# Reshaping a minibinder against a glutaredoxin domain

The target was a glutaredoxin domain-containing protein from an Actinomycetes bacterium.

Target sequence: MNNNYYIDSIILENCPYSIKAENLLKKHNIPINIITVDHDNKHKYKTSQINSFPQLYLKNKLKKDSLLLGGYDDLNYVFTKFKNKQITNKNITQFMNKYKWAKKPTLRLIQLINNNIYE

Starting binder: SIFGASKADLENMTLADLLALYERALRAADEEDEGEGGRYTYWDDDDMGMSELDLFIIMLQNEIAKRKKEQQ

A model of the two together, with the target as the first chain:
């Protein structure tokens, strides 16, 4: 398997939404990297873009840039819209307008969550 | 082959063959992103649109999703 895309997951120990995100990704065998943060260190992961947990990123092993997906609700919404669903220009466009994501990373995310090799 | 496969061709394939073809298409997409023809700044290139491979993968995904729904 040579797919370079994966979900980088910064999770907080014993956080219900962090647990939900991890479980969703593992249920679908999505390639993931997990960084578990304890409560003593949680403020070290605060950024201007996200200061809660989980913090989920689409990453490519060969690229320095990443796409911040958000938290569990954002991840779950992507699955609801695109996992094993009909994909149209209309629903891609509606999704991109909501999240302000570039088209190509959005397509790679959709491909990653629909990668039937992992199921 | 990936070339020449139409929507009608995909509709005539078994689900097993569609899944095998999807795996090959995803490997091709990964190689496109790695190679000289791939774009190293992929995340910020909204103006480029979809490649022929991207459109093919969408068509494959749609047929697979349809078949999975029909199995319910």
């Amino acid at each position: 398997m040579n797919n370079n895309y994966y979900i980088d997951s910064i999770i907080l120990e014993n956080c219900p939404y962090s647990i939900k995100a991890e479980n969703l990704l593992k249920k679908h065998n999505i390639p993931i990297n997990i960084i578990t943060v304890d409560h003593d260190n949680k403020h070290k992961y605060k950024t201007s873009q996200i200061n809660s947990f989980p913090q989920l990123y689409l990453k490519n092993k060969l690229k320095k840039d990443s796409l911040l997906l958000g938290g569990y609700d954002d991840l779950n919404y992507v699955f609801t819209k695109f996992k094993n669903k009909q994909i149209t220009n209309k629903n891609i466009t509606q999704f991109m307008n909501k999240y302000k994501w570039a088209k190509k990373p959005t397509l790679r995310l959709i491909q990653l969550i629909n990668n039937n090799i992992y199921e | 082959s990936i070339f020449g496969a139409s929507k009608a061709d995909l509709e005539n394939m078994t689900l097993a063959d569609l899944l095998a073809l999807y795996e090959r298409a995803l490997r091709a997409a990964d190689e496109e992103d790695e190679g000289e023809g791939g774009r190293y700044t992929y995340w910020d290139d909204d103006d480029m649109g979809m490649s022929e491979l991207d459109l093919f993968i969408i068509m494959l995904q749609n047929e697979i999703a349809k078949r999975k729904k029909e199995q319910q």

Every structure and every effect on binding described here was predicted by computer, and none was measured.

## Helix 3 and the loop before it

Round 1 tried N62V in helix 3, where the binder's asparagine lay against target Q86 and I87 and hydrogen-bonded to the I87 backbone. The binder bearing N62V was predicted to engage the target less tightly than the starting design, which remained the running best. Valine only grazed target K85. Its side chain cannot hydrogen-bond, which probably cost the helix its hold on this target loop.

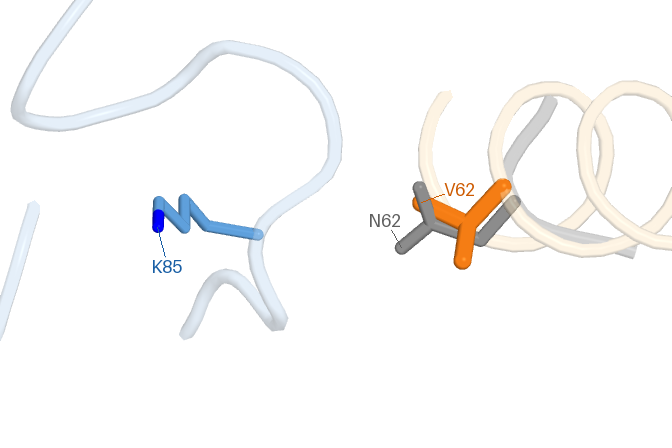
N62V near target K85, with the old binder laid onto the new pose, the old side chain in gray, the new one in orange and the target in blue. These views use one predicted model apiece and draw its polar contacts as dashes; the description keeps to bonds found in a majority of the models.

Round 2 made the swap Y42F in the binder's loop, where tyrosine rested on target K104 and R108. Carrying Y42F, the binder was predicted to bind far better, and it became the running best. Phenylalanine kept target K104, left R108 and reached Y5, K63 and P105. Next door, binder W43 gained target K59 and N60 and a hydrogen bond to the D65 backbone. A hydroxyl is costly to bury without a partner, so removing it may have let both rings settle in.

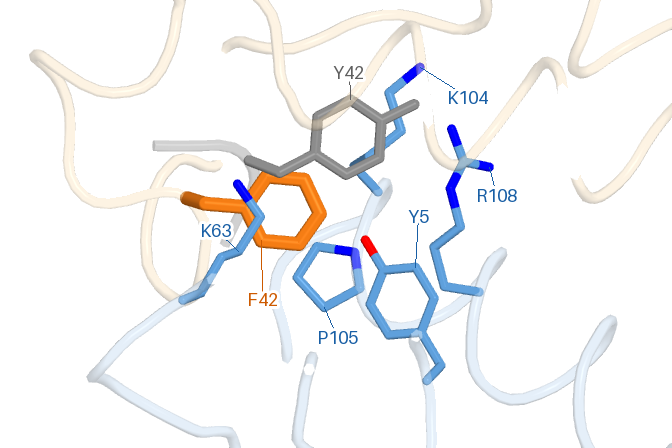
Y42F with target Y5, K63, K104, P105 and R108.

## The two helices

Round 3 combined D33S in helix 2 with A65H in helix 3. The aspartate had a salt bridge to target R108 and hydrogen bonds to Y5 and K63, while the alanine sat against target N84 and K85. As a result of the pair, predicted affinity fell sharply, and both were dropped. The pose shifted, and serine touched only target Y5, although histidine hydrogen-bonded to target Y118 and the N84 backbone. The lost salt bridge was a plausible cause, but the bulkier histidine could also have displaced the binder.

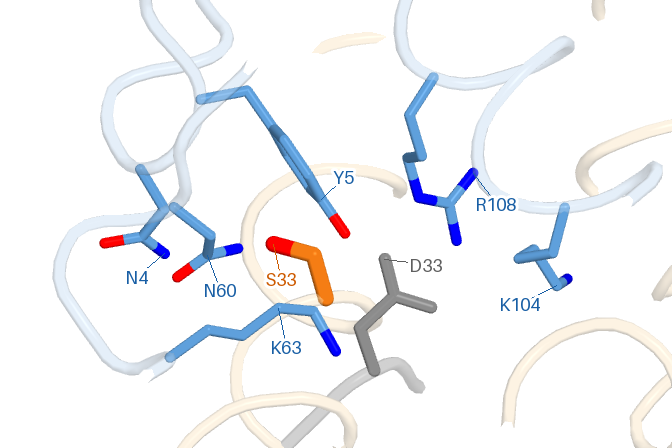
D33S with target N4, Y5, N60, K63, K104 and R108.

Round 4 paired M50F in the loop with Q61M in helix 3. The original methionine lay on target K103 and L107, and the glutamine only brushed target I87, I110 and N114. Introducing the two swaps raised the predicted affinity, and both joined the running best. Binder F50 extended to target I92, while M61 nestled against target I87, I110, Q111 and N114. Both plausibly covered more of a patch rich in isoleucine and leucine, though neither was tested alone.

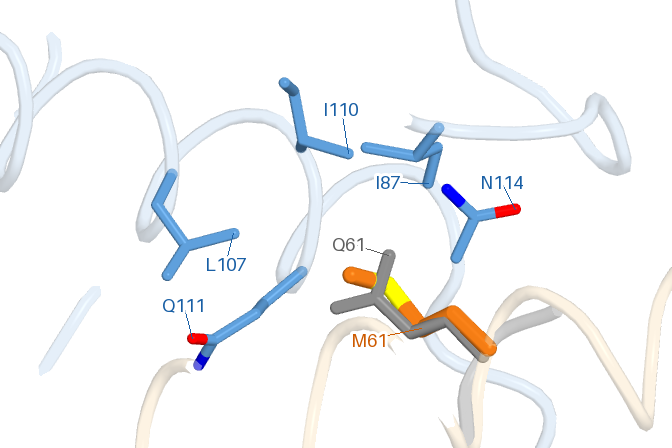
Q61M with target I87, L107, I110, Q111 and N114.

Round 5 brought L19K to helix 2 and G38D to the loop. The leucine touched target N116, and the glycine skimmed target L62. The binder bearing both was predicted to engage the target about as tightly as the running best, and neither was kept. Lysine hydrogen-bonded to the backbone of target I117, and aspartate to that of target K64. These bonds may have done little more than replace bonds to water.

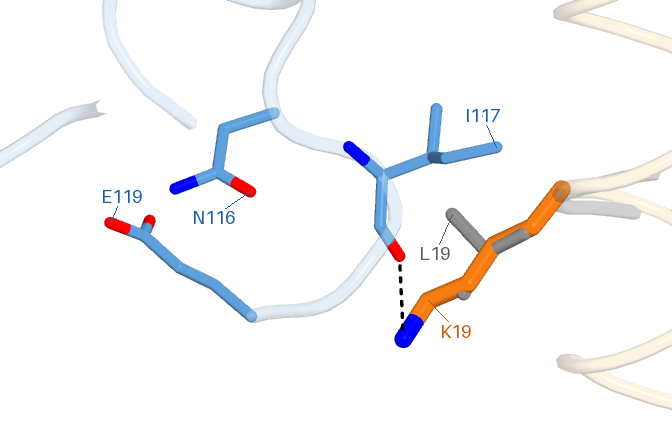
L19K with target N116, I117 and E119.

Round 6 tested D30A in helix 2, where the aspartate hydrogen-bonded to the backbone of target N3 and N4. Carrying D30A, the binder was expected to bind worse than the running best, so the aspartate stayed. Alanine made only glancing contact with target N2. A carboxylate is a good acceptor for backbone amides, and this one probably tethered the target's N-terminus.

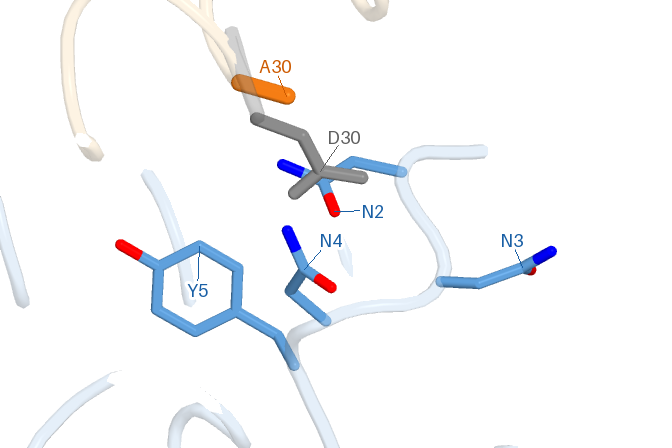
D30A with target N2, N3, N4 and Y5.

## The loop and the end of helix 3

Round 7 put G38W together with N62S, replacing the glycine near target L62 and the asparagine bonded to the target's I87 backbone. As a result, computed affinity decreased, and the pair was discarded. In a shifted pose, tryptophan lay on target K63 and K104, and serine hydrogen-bonded to target Q86 but lost I87. Serine may have been too short to stand in for asparagine, though the large new ring could share the blame.

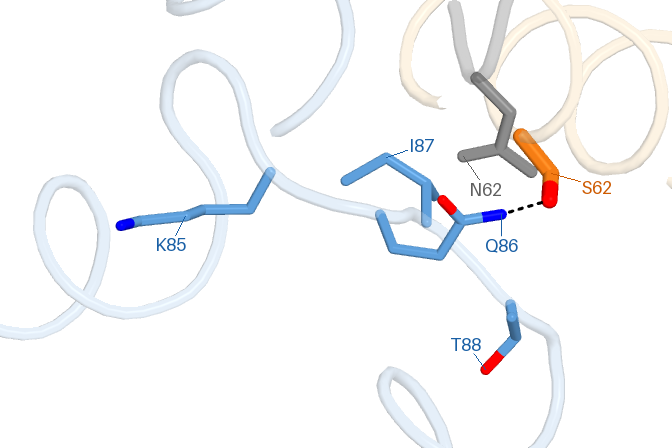
N62S with target K85, Q86, I87 and T88.

Round 8 combined the loop swaps G38D and M48T. The glycine lightly touched target L62, and the methionine leaned on target K104. Introducing them left the predicted affinity about where it was, and the running best stood. Neither new residue held a lasting contact, which suggested that the old contacts had been worth little.

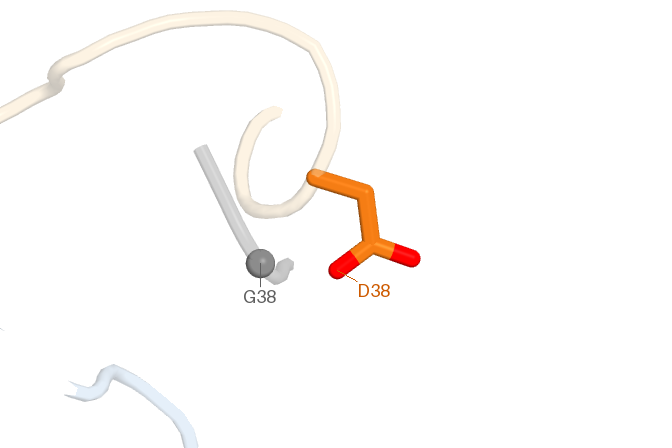
G38D, with no target residue close enough to be drawn.

Round 9 tried G38D, again beside target L62, with A65I, where alanine met target N84 and K85. The binder bearing these swaps was predicted to engage the target about as tightly as the running best, and it was set aside. Aspartate found no steady partner, and isoleucine touched the same residues as alanine. Extra hydrocarbon apparently had little to gain against this polar loop.

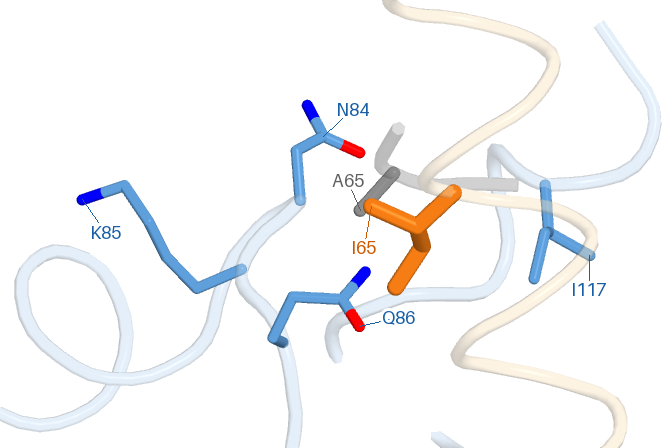
A65I with target N84, K85, Q86 and I117.

## Along helix 2 and across to helix 3

Round 10 reversed a charge with E32R, at a glutamate that formed salt bridges with target K104 and R108. Carrying E32R, the binder was predicted to bind far worse than the running best, and the swap was rejected. Arginine put a positive charge close to target K104, most likely turning attraction into repulsion. A new salt bridge from binder E36 to that lysine did not make up for it.

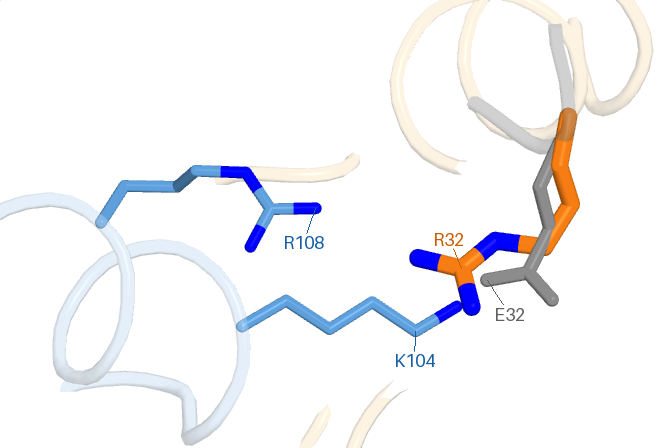
E32R with target K104 and R108, the old binder laid onto the new pose.

Round 11 made R27Y, where the arginine rested against target N2. With this swap, predicted affinity held, and the running best was unchanged. Tyrosine just reached target M1, and binder D30 lost its bond to the target's N3 backbone. The very tip of the target chain seemed to care little which side chain it met.

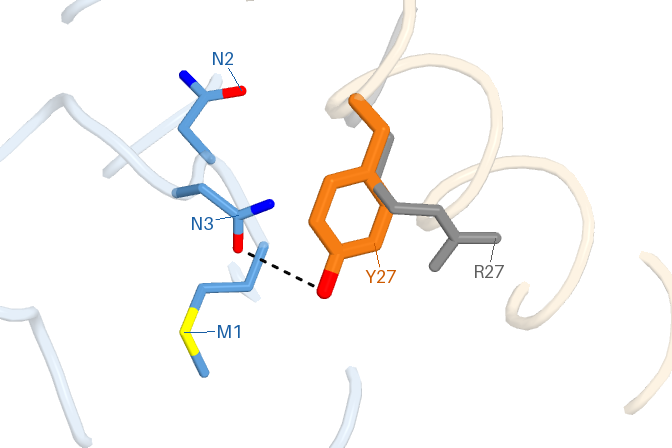
R27Y with target M1, N2 and N3.

Round 12 joined M48T in the loop to I57S in helix 3, whose original residues touched target K104 and Q111, respectively. Introducing both kept the computed affinity about level, and neither went forward. Threonine brushed the lysine, and serine hydrogen-bonded to the glutamine. A polar contact may simply have substituted for a nonpolar one at binder position 57.

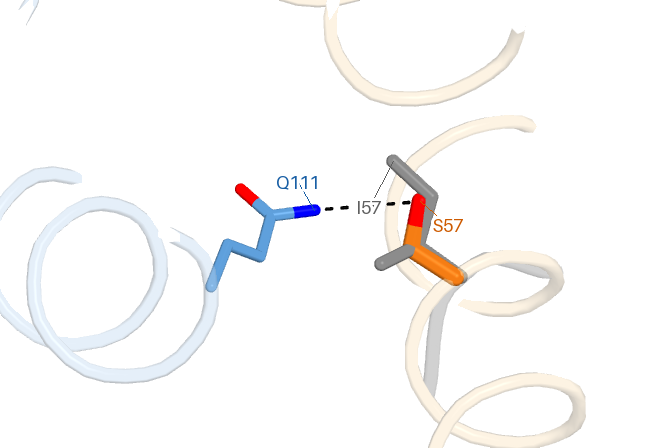
I57S with target Q111.

## The loop and its neighbouring helices

Round 13 tried T41S, at a loop threonine with no stable target contact. The binder bearing T41S was predicted to engage the target less tightly than the running best, so threonine was retained. Serine made no stable contact either, and binder L19, Y22 and R27 lost contacts elsewhere. Nothing at the site itself explained the result, though the branched threonine might have steadied the loop just before F42 and W43.

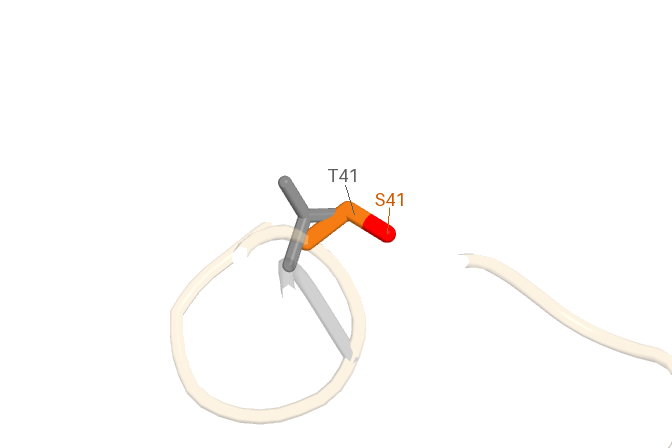
T41S, with no target residue near enough to be drawn.

Round 14 combined E23K in helix 2 with W43Y in the loop. The glutamate touched target I117. The tryptophan was enclosed by target Y5, L58, K59, N60, K63, D65, S66, L67 and P105, and hydrogen-bonded to the D65 backbone. Carrying both swaps, the binder was expected to bind far worse, and they were dropped. The pose moved, lysine had no lasting partner, and tyrosine kept only target L67 while bonding to the target's L68 backbone. The smaller ring probably failed to fill the pocket, but the charge reversal may also have contributed.

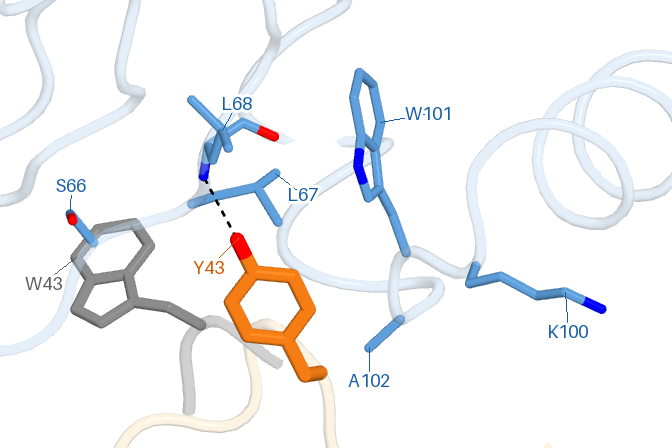
W43Y with target S66, L67, L68, K100, W101 and A102, the old binder laid onto the new pose.

Round 15 paired W43R with N62A, removing the tryptophan from that pocket and the asparagine from target Q86 and I87. As a result, predicted affinity decreased, and the running best stayed in place. Arginine only grazed target D65, and alanine target I87. Binder F42 picked up target L58, K59 and D65, perhaps partly covering for the tryptophan. Either swap could have caused the decline.

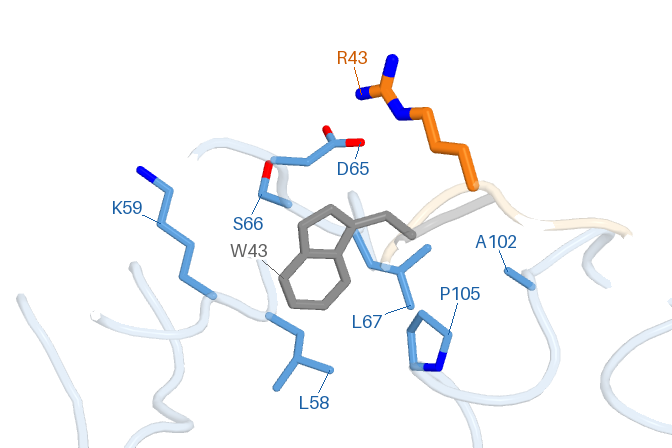
W43R with target L58, K59, D65, S66, L67, A102 and P105.

Round 16 tested Y22F in helix 2, where tyrosine lay on target N114 and hydrogen-bonded to the Q111 backbone. Introducing Y22F left the modelled affinity about the same, and it was not adopted. Phenylalanine kept the contact with target N114, so the hydroxyl's bond appeared dispensable.

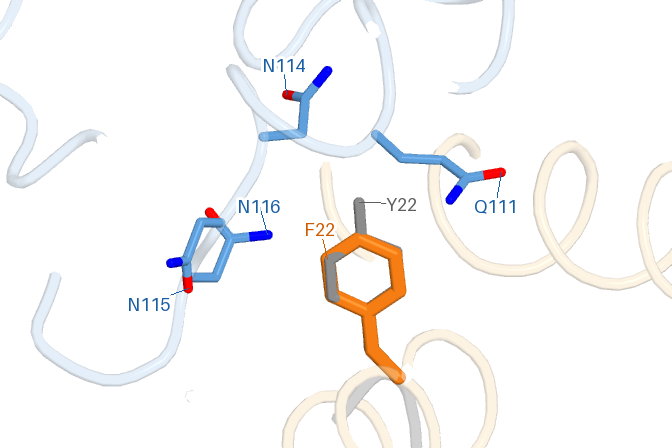
Y22F with target Q111, N114, N115 and N116.

Round 17 made W43I on its own, replacing the tryptophan held between target Y5, L58, L67 and P105. The binder bearing W43I was predicted to engage the target far less tightly than the running best, and tryptophan was kept. Isoleucine made only a faint contact with target D65. Hydrophobicity alone was apparently not enough. The indole's broad face and hydrogen-bonding NH probably both mattered, a combination that tyrosine and arginine also failed to reproduce.

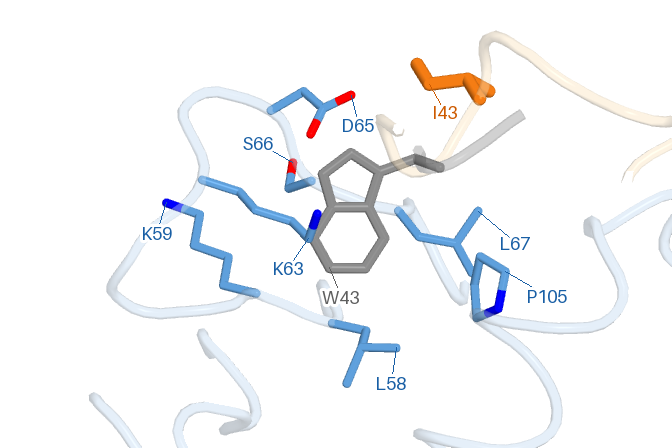
W43I with target L58, K59, K63, D65, S66, L67 and P105.

Round 18 tried F50Y, at the loop ring covering target I92, K103 and L107. Carrying F50Y, the binder was predicted to bind much like the running best, which was retained. Tyrosine stayed on target K103 and L107 but let go of I92, suggesting that this contact was not essential.

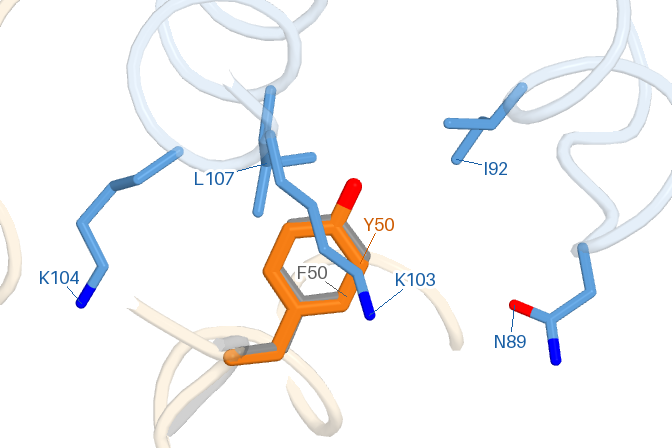
F50Y with target N89, I92, K103, K104 and L107.

Round 19 made A29G in helix 2, where alanine lightly touched target R108 and Q111. As a result of A29G, predicted affinity fell, and the swap was discarded. Glycine still skimmed target R108, while binder L19, Y22 and R27 lost contacts. So small a local change explained little, but glycine tends to destabilize helices and may have loosened this one.

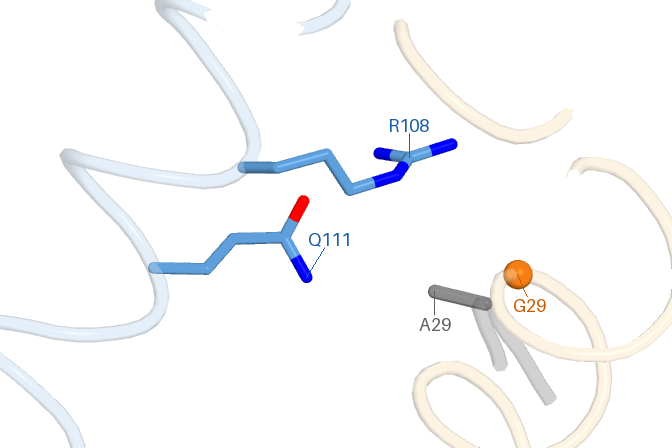
A29G with target R108 and Q111.

## The whole interface

The best design overall came from round 4 and carried Y42F, M50F and Q61M. It was predicted to bind far better than the start, with a confidently modelled interface.

Final binder: SIFGASKADLENMTLADLLALYERALRAADEEDEGEGGRYTFWDDDDMGFSELDLFIIMLMNEIAKRKKEQQ

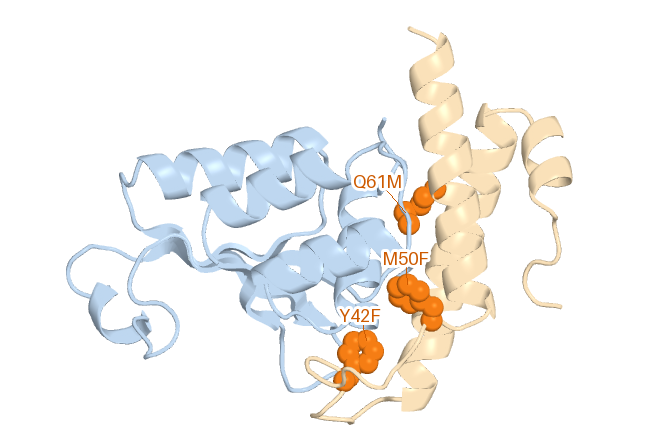
The final complex, with the target in pale blue, the binder in pale orange and the side chains that differ from the start as orange spheres.

The predictions favored a pair of aromatics in the binder's loop: phenylalanine at 42 against target Y5, K63, K104 and P105, and tryptophan at 43 in the adjoining pocket. They also favored, as a pair, an aromatic at binder position 50 and methionine at 61 over the target's I87, L107 and I110 patch.

Facing target K104 and R108, they favored acidic side chains, most clearly binder E32. Binder D33 and D54 also formed salt bridges there, though D33 was never changed alone and D54 was not tested. Binder D30 and N62 appeared to need polar groups able to reach the target's backbone. Binder positions 19, 22, 27, 48 and 57 tolerated the swaps tried, as did 38 with aspartate and 65 with isoleucine.

The predictions argued against a positive charge at binder position 32, a hydroxyl on the ring at 42, any tested replacement for W43, and trimming D30 or N62. They also disfavored glycine at 29 and serine at 41, where the original residues may have supported the binder's own shape.